# Reading a minibinder interface on a ChsH2 OB-fold domain protein

The target is a ChsH2 C-terminal OB-fold domain-containing protein from Actinomycetes.

Target sequence: MIPIIDVDARHPYPQRVTEATKPFWDALGAGRLITTASATTGRPTFPPKPIDPHTWDHEVVWVELSGRGTLYSFTTIHAAPSAFVRDVPYRVCVVDLDEGLRLATRLWGDREVRTEDRIELIVVRYTDHISYAARPLDGIDPCRSLDHA

Starting minibinder, 93 residues: GPPLTVEQLAAAILTVQNIFASRKVDKEFPGKDPFELLRGAVRELVRLYKNSEMDRETFRDFMHNLIFDAALLHPSITEKQAKDLQKEVDEAI

Folding the sequences together gives this model.
Amino acid sequence: MIPIIDVDARHPYPQRVTEATKPFWDALGAGRLITTASATTGRPTFPPKPIDPHTWDHEVVWVELSGRGTLYSFTTIHAAPSAFVRDVPYRVCVVDLDEGLRLATRLWGDREVRTEDRIELIVVRYTDHISYAARPLDGIDPCRSLDHA
Amino acid sequence: GPPLTVEQLAAAILTVQNIFASRKVDKEFPGKDPFELLRGAVRELVRLYKNSEMDRETFRDFMHNLIFDAALLHPSITEKQAKDLQKEVDEAI
């Protein structure tokens, strides 16, 4: 189960739910992260879609993702299109999920991070939409322990 | 100027994804052809990519997904248009 947080606000860009993507959105609401993968190669694609976007092969299956990965890079957005202006400053990141997917998403919260930090995906439940983001995975800081040893 | 970082270009790509994945593209650009808007955005992202630190395979993957997802959500964008635009990206990078 991936963590769910509630936000008492409307989503600025509520995503369209289609018949093809409905299983993904329903699973997010239950704290589960699923996507589609090629039935032929096993390679997952995110977000989920009914066709492999590179080969246009129709043979896809649903798979569950752990939601854990590694922070590849991140930045703070200080200026944004008018729809996001109330959300600035906010952070965006590129993450490498343990299943071999690279994706861009929002980096939630204001905790300090460094590249290569472990991350987890979370469900962000707005009043009118369900979404997702990355946040730092809780853990012990081994560098601080070594400094004292 | 200095090259765009991976995360700066990723932020631009994510913004385009969010616009096309939401109902806001129809409200913000009424009467505009969704494919023409997509093609313009993709061409601008390719231009930014050429002065960026993002590797070819990461950019290609993000763009293939963005184009496909836009076509999935906007039925007036045909499969042929989406495939042709993906090929245009592949040939430009």
């Amino acid at each position: 189960m991936i963590p769910i947080i509630d936000v008492d606000a409307r989503h600025p860009y509520p995503q369209r739910v289609t018949e093809a993507t409905k299983p993904f959105w329903d699973a997010l609401g239950a704290g589960r992260l699923i996507t589609t993968a090629s039935a032929t190669t096993g390679r997952p694609t995110f977000p989920p879609k009914p066709i492999d976007p590179h080969t246009w092969d129709h043979e896809v299956v649903w798979v569950e993702l752990s939601g854990r990965g590694t922070l590849y890079s991140f930045t703070t957005i200080h200026a944004a299109p008018s729809a996001f202006v109330r959300d600035v400053p906010y952070r965006v990141c590129v993450v490498d999920l343990d299943e071999g997917l690279r994706l861009a998403t929002r980096l939630w919260g204001d905790r300090e991070v460094r590249t290569e930090d472990r991350i987890e995906l979370i469900v962000v439940r707005y009043t009118d939409h369900i979404s997702y983001a990355a946040r730092p995975l809780d853990g012990i800081d081994p560098c601080r322990s070594l400094d004292h040893a | 100027g200095p090259p765009l970082t991976v995360e700066q270009l990723a932020a631009a790509i994510l913004t385009v994804q969010n616009i096309f994945a939401s109902r806001k593209v129809d409200k913000e650009f009424p009467g505009k052809d969704p494919f023409e808007l997509l093609r313009g955005a993709v061409r601008e992202l390719v231009r930014l990519y050429k002065n960026s630190e993002m590797d070819r395979e990461t950019f290609r993957d993000f763009m293939h997904n963005l184009i496909f997802d836009a076509a999935l959500l906007h039925p007036s964008i045909t499969e042929k248009q989406a495939k042709d635009l993906q090929k245009e990206v592949d040939e430009a990078i």

Every structure here is a computed model, and every effect on binding is predicted from those models rather than measured.

The site combines a β-sheet surface with neighbouring loops. Binder helix 1 lies across the strands, meeting target Y72 to T75, V92, A104 and T105. The end of that helix and the loop after it follow the target loop from P12 to R16. Binder helix 3 runs from target R102 to the loop carrying target K49, P53 and H54, while helix 4 rests against target W56. The starting design serves as the current lead until a variant displaces it.

## 1. A10R

Think of A10R as a large downgrade to predicted binding. Binder A10 sits in helix 1, just grazing target V94 and A104. With arginine there, the binder can no longer be placed reliably, so there are no new contacts to interpret. The likely trouble is that a long, charged side chain cannot fit where the helix approaches a nonpolar patch of sheet. Alanine stays.

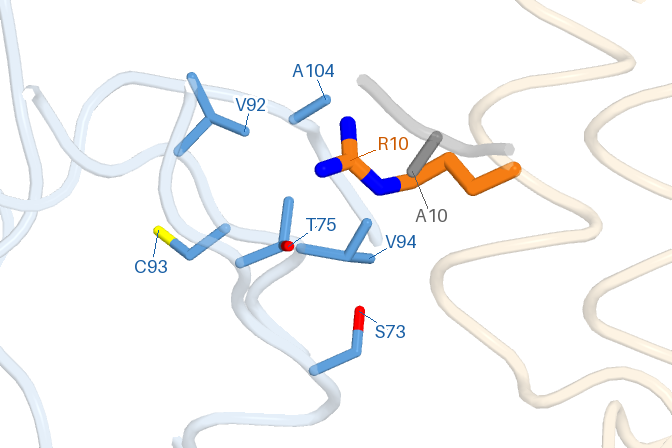
A10R, with the old side chain in gray, the new one in orange, and target residues including V92, V94 and A104 in blue. Here and below, any dashes link polar atoms that lie close in one sampled model; only those that persist from model to model count as bonds in the text.

## 2. V25F

The predicted outcome of V25F is a gain in binding. Position 25 lies in the binder loop after helix 1, and neither valine nor phenylalanine makes a persistent contact with the target. The larger ring might help settle the loop, but the contacts do not explain the gain. This variant becomes the current lead.

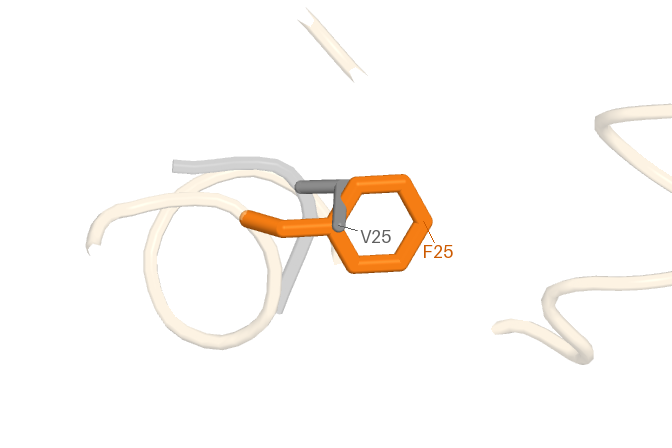
V25F, with no target residue close enough to be drawn.

## 3. E7A

Swap in E7A and the design is expected to be a stronger binder. In helix 1, the glutamate hydrogen-bonds to target S73 and lies against target S73, F74 and T75. Alanine keeps that packing and bonds to the serine through its backbone. Nearby, binder V6 gains contact with target S73 and V94, and binder Q8 with target T75, although binder K24 loses its hydrogen bond to the backbone of target P12.

My reading is that a small side chain lets the helix seat more closely and avoids the cost of partly burying a carboxylate. E7A is carried forward, making V25F+E7A the current lead.

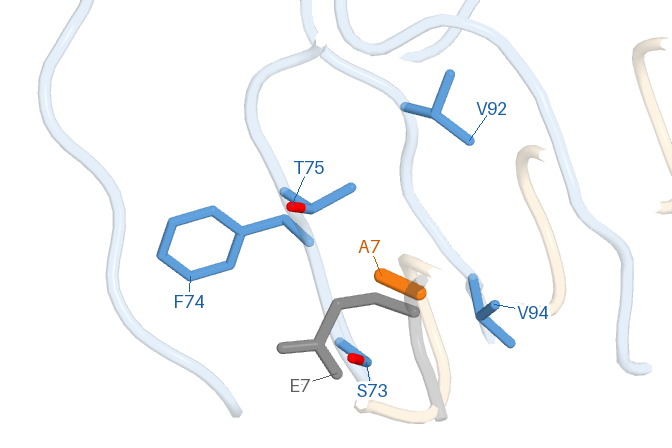
E7A beside target S73, F74, T75, V92 and V94.

## 4. R23K

The R23K mutant should bind much as the current lead does. This binder loop arginine lies along target P14, Q15 and R16 and hydrogen-bonds to the backbones of target Q15 and D128. Lysine gives up those bonds but retains the packing and a main-chain hydrogen bond with target P14. Binder K24 meanwhile trades its contact with target P14 for a bond to the backbone of target P12. The main-chain pairing may matter more than the arginine's tip. R23 stays.

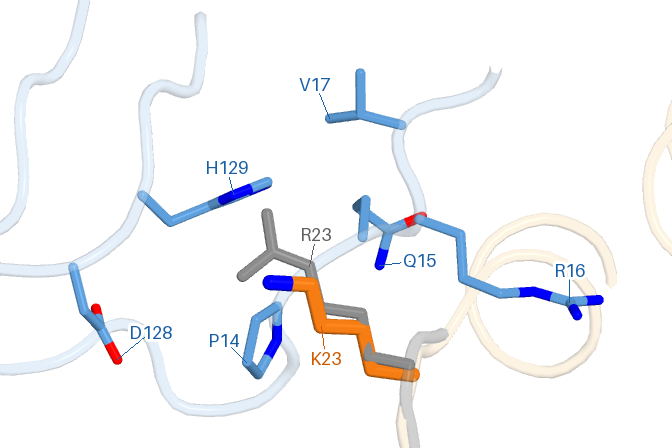
R23K with target P14, Q15, R16 and D128.

## 5. L14I

Set against the current lead, L14I is judged equivalent in predicted binding. The helix 1 leucine touches target T105, and isoleucine reaches target V92 and A104 as well. Both side chains offer the same hydrophobic bulk, so the additional neighbours may reflect redistributed packing with little extra burial. The substitution is not kept.

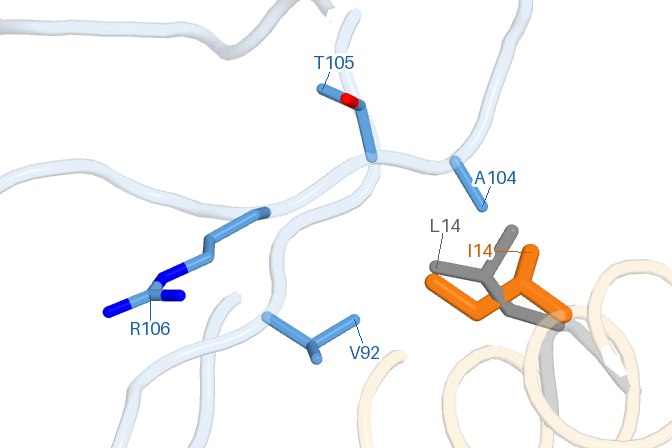
L14I against target V92, A104, T105 and R106.

## 6. T58W

Think of T58W as a downgrade to modelled binding. The threonine, in binder helix 3, rests against target R102 and hydrogen-bonds to it. Tryptophan spreads over target Y72, V94 and R102 but loses that bond. The salt bridge from binder D55 to target R102 also goes, as do the hydrogen bond from binder D61 to target H54 and the contact between binder F62 and target V94. The indole seems to disrupt a polar arrangement worth more than the surface it covers. T58 stays.

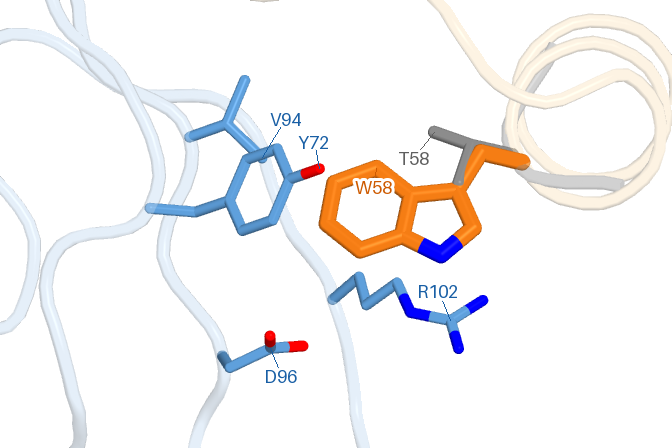
T58W among target Y72, V94, D96 and R102.

## 7. D55E

The computed outcome of D55E is no real change in binding. From the binder loop before helix 3, either acid forms a salt bridge with target R102, which is probably the main job of this position. The longer glutamate also touches and hydrogen-bonds to target Y72, while binder D61 loses its bond to target H54. The current lead keeps aspartate.

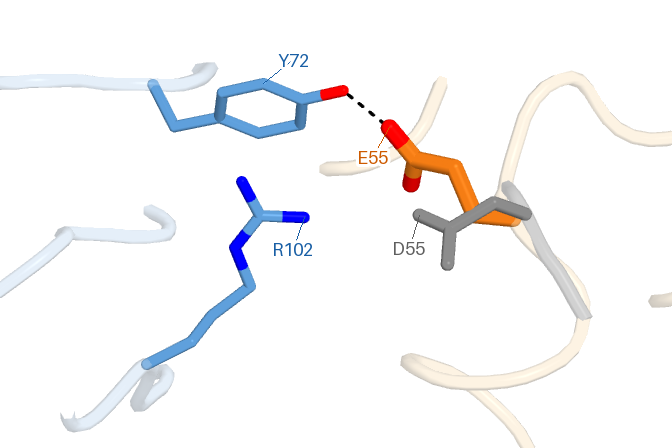
D55E with target Y72 and R102.

## 8. D26E

Swap in D26E and the design is predicted to bind like the current lead. The binder loop aspartate has no lasting target contact, whereas glutamate reaches far enough to pair with target R16. At the same time, binder R23 loses its bond to the backbone of target D128. These changes may cancel, or the new salt bridge may be worth little in competition with water. D26 is retained.

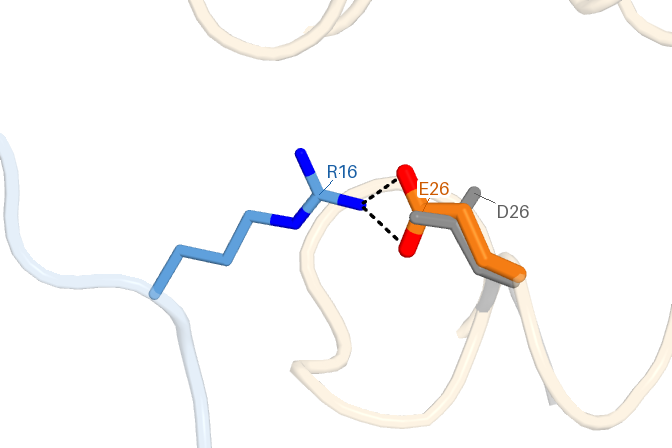
D26E beside target R16.

## 9. F68Y

The F68Y mutant should bind about as avidly as the current lead. In helix 3, the phenylalanine sits against target K49, I51, P53 and W56. Tyrosine occupies much the same place, exchanging target P53 for P50. Binder N65 picks up the contact with target P53, and binder F62 loses target V94. The aromatic ring appears to do the work, with no hydrogen bond to the target from the added hydroxyl. F68 stays.

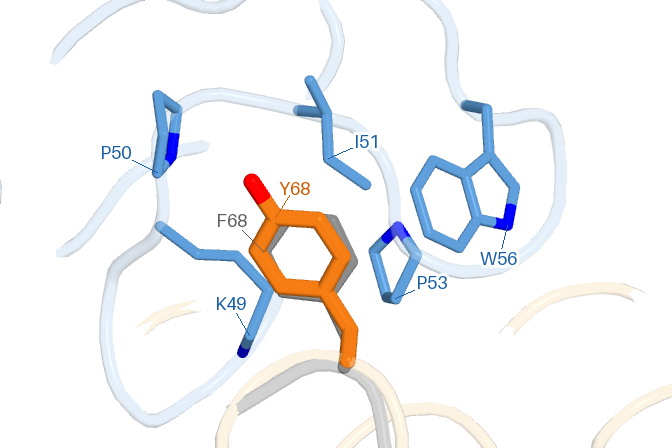
F68Y with target K49, P50, I51, P53 and W56.

## 10. K24R

Compared with the current lead, K24R comes out equivalent in computed binding. The binder loop lysine leans on target P14. Arginine instead hydrogen-bonds to the backbone of target P12, but brings its positive charge close to target R10. Repulsion plausibly offsets the new bond, and the substitution is set aside.

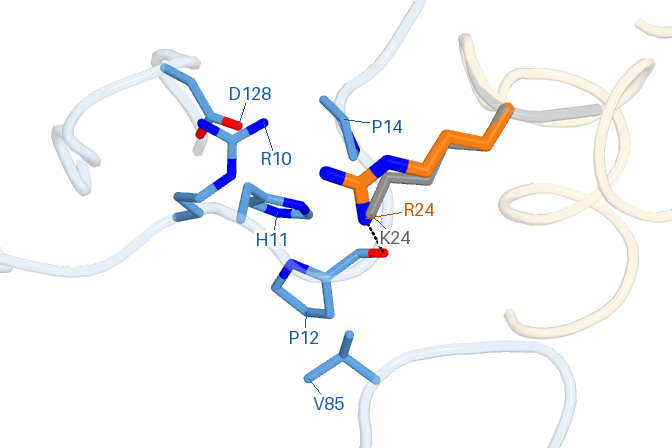
K24R near target R10, P12 and P14.

## 11. E79R

Think of E79R as neutral for predicted binding. Glutamate and arginine both lie against target W56 from binder helix 4. Since reversing the charge makes so little difference, the contact probably depends on the side chain's methylene groups meeting the indole. The current lead is unchanged.

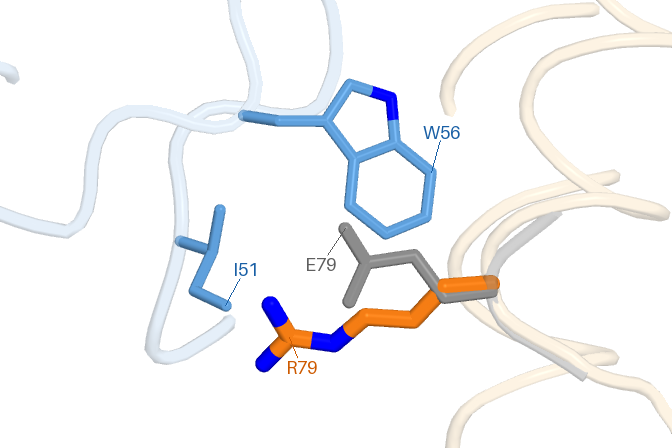
E79R with target I51 and W56.

## 12. R23V

The expected outcome of R23V is no appreciable change in binding. Valine loses the arginine's hydrogen bonds to the backbones of target Q15 and D128, along with its packing against that glutamine, and binder K24 comes away from target P14. Yet valine still touches target P14 and R16 and preserves the main-chain bond to the proline. As with lysine, this points to a loop held largely through its backbone. The variant is not carried forward.

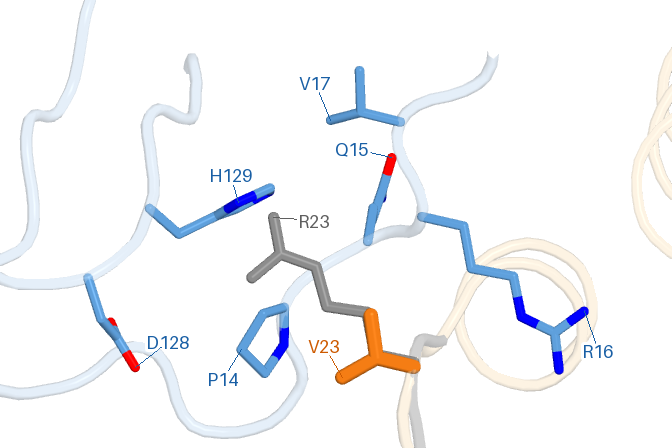
R23V alongside target P14, Q15, R16 and D128.

## 13. E79K

Swap in E79K and modelled binding ends up level with the current lead. Lysine keeps the helix 4 contact with target W56, and elsewhere binder K24 gains a bond to the backbone of target P12. Glutamate, arginine and lysine all have an aliphatic stem to lay against the ring, which would account for their similar showing. E79 remains.

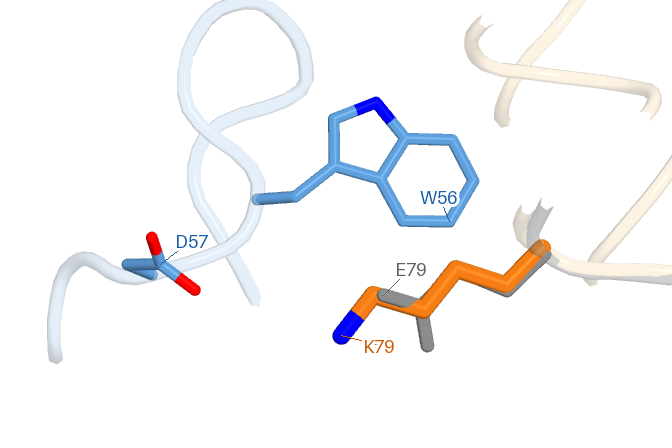
E79K beside target W56 and D57.

## 14. R23D

The R23D mutant should hold the target about as well as the current lead does. Aspartate, like valine, keeps the main-chain bond with target P14 and the packing against target P14 and R16, while losing the arginine's other contacts. Binder K24 leaves target P14, but binder L14 gains contact with target A104, and binder N18 bonds to target Q15. Tolerance of a charge reversal strengthens the case that the backbone matters most here. R23 is kept.

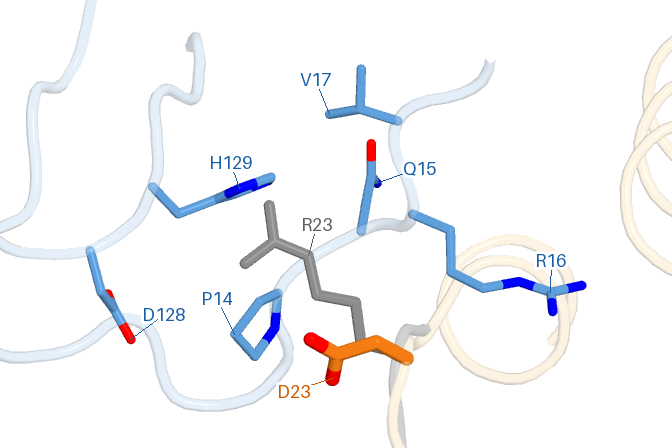
R23D with target P14, Q15, R16 and D128.

## 15. Q8T

Weighed against the current lead, Q8T is predicted to bind equally well. The helix 1 glutamine rests on target T75, whereas threonine hydrogen-bonds to it. Binder K24 also gains a bond to the backbone of target P12, and binder N18 loses contact with target Y13. New hydrogen bonds often just replace bonds to water, which may be the case here. Q8 stays.

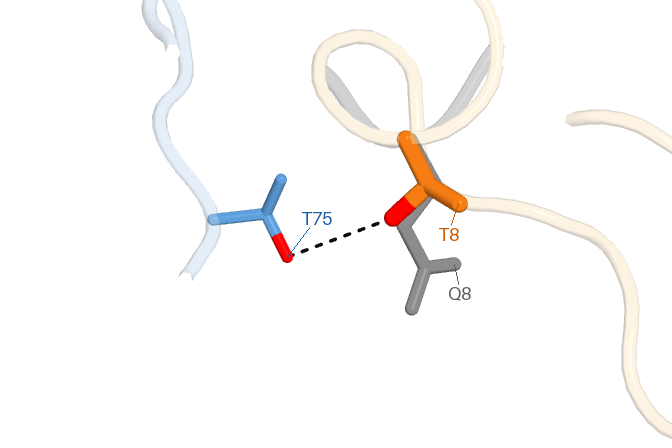
Q8T next to target T75.

## 16. R60L

Think of R60L as a neutral substitution in the predictions. This helix 3 arginine only brushes target H54, and leucine makes no sustained target contact. Neighbouring binder D61 gains a salt bridge with target R43, without evident benefit. Position 60 looks peripheral to the interface, and leucine is not adopted.

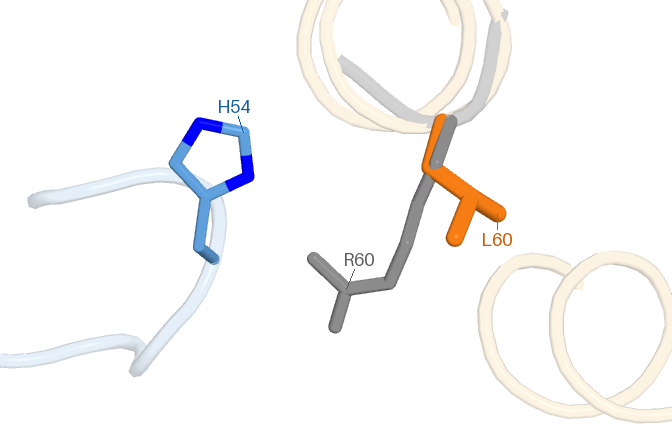
R60L near target H54.

## 17. F25M

The modelled outcome of F25M is essentially unchanged binding. Phenylalanine has no stable target contact from this binder loop, and methionine only skims target R16. Binder K24 exchanges its contact with target P14 for a bond to the backbone of target P12, while binder R23 loses its bond to target D128. Both residues are longer than the original valine and lack its β-branch, which might suit the loop, though the contacts cannot establish that. F25 stays.

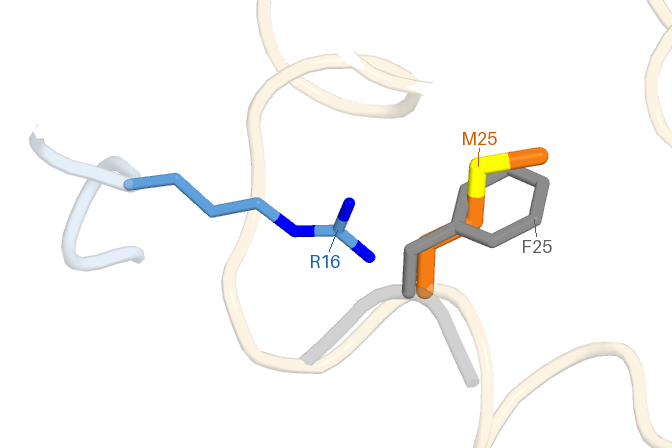
F25M with target R16.

## 18. H64L

Swap in H64L and the design should bind much like the current lead. The helix 3 histidine touches target H54 and hydrogen-bonds to it, whereas leucine offers nonpolar contact with target P53 and H54. Binder D61 trades packing against target H54 for a salt bridge with target R43, and binder N65 gains a bond to the backbone of target F46. Binder Q86, however, loses its bonds to target P53 and W56. The rearrangement appears to balance out, and H64 is retained.

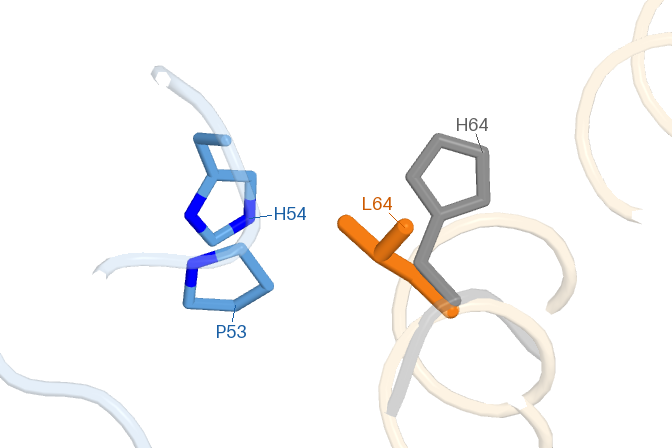
H64L against target P53 and H54.

## The resulting design

The best design overall is V25F+E7A, which is predicted to bind far better than the start and has a confidently modelled interface.

Final sequence: GPPLTVAQLAAAILTVQNIFASRKFDKEFPGKDPFELLRGAVRELVRLYKNSEMDRETFRDFMHNLIFDAALLHPSITEKQAKDLQKEVDEAI

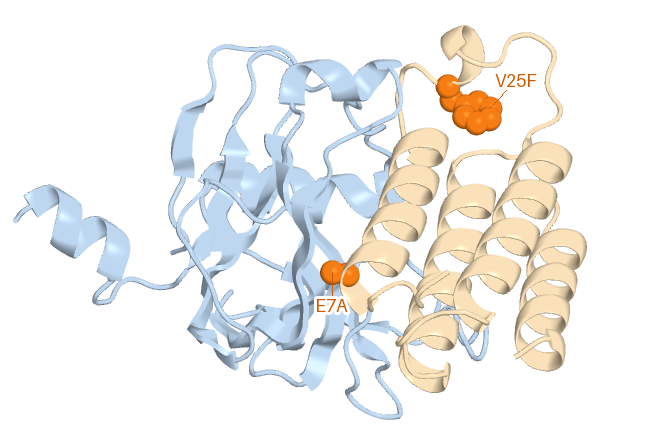
The whole final complex, with the target in pale blue, the binder in pale orange, and the side chains changed by V25F+E7A as orange spheres.

## What this target wants from a binder

Against the target strands, the predictions favor small side chains on helix 1. Alanine is preferred to glutamate at binder position 7, and strongly preferred to arginine at 10. Leucine or isoleucine suits position 14. In the following loop, binder position 23 pairs through its backbone with target P14 and accepts basic, acidic or nonpolar side chains. Binder position 25 favors phenylalanine over valine, with methionine doing about as well as phenylalanine, for reasons that remain unclear.

Around target R102, the models favor an acid at binder position 55 and a small hydrogen-bonding residue such as threonine at 58. The target loop from K49 to W56 accommodates an aromatic ring at binder position 68, histidine or leucine at 64, and a long side chain of either charge at 79. Binder F62 on the sheet, binder N65 and D69 at target K49, and binder Q86 at target W56 also carry the modelled interface, though no substitution tests them directly.

The predictions argue against bulk or charge where helix 1 lies closest to the sheet, and against a large ring crowding target R102. They also give little reason to chase an extra hydrogen bond or salt bridge at the margins, since such additions repeatedly leave predicted binding where it is.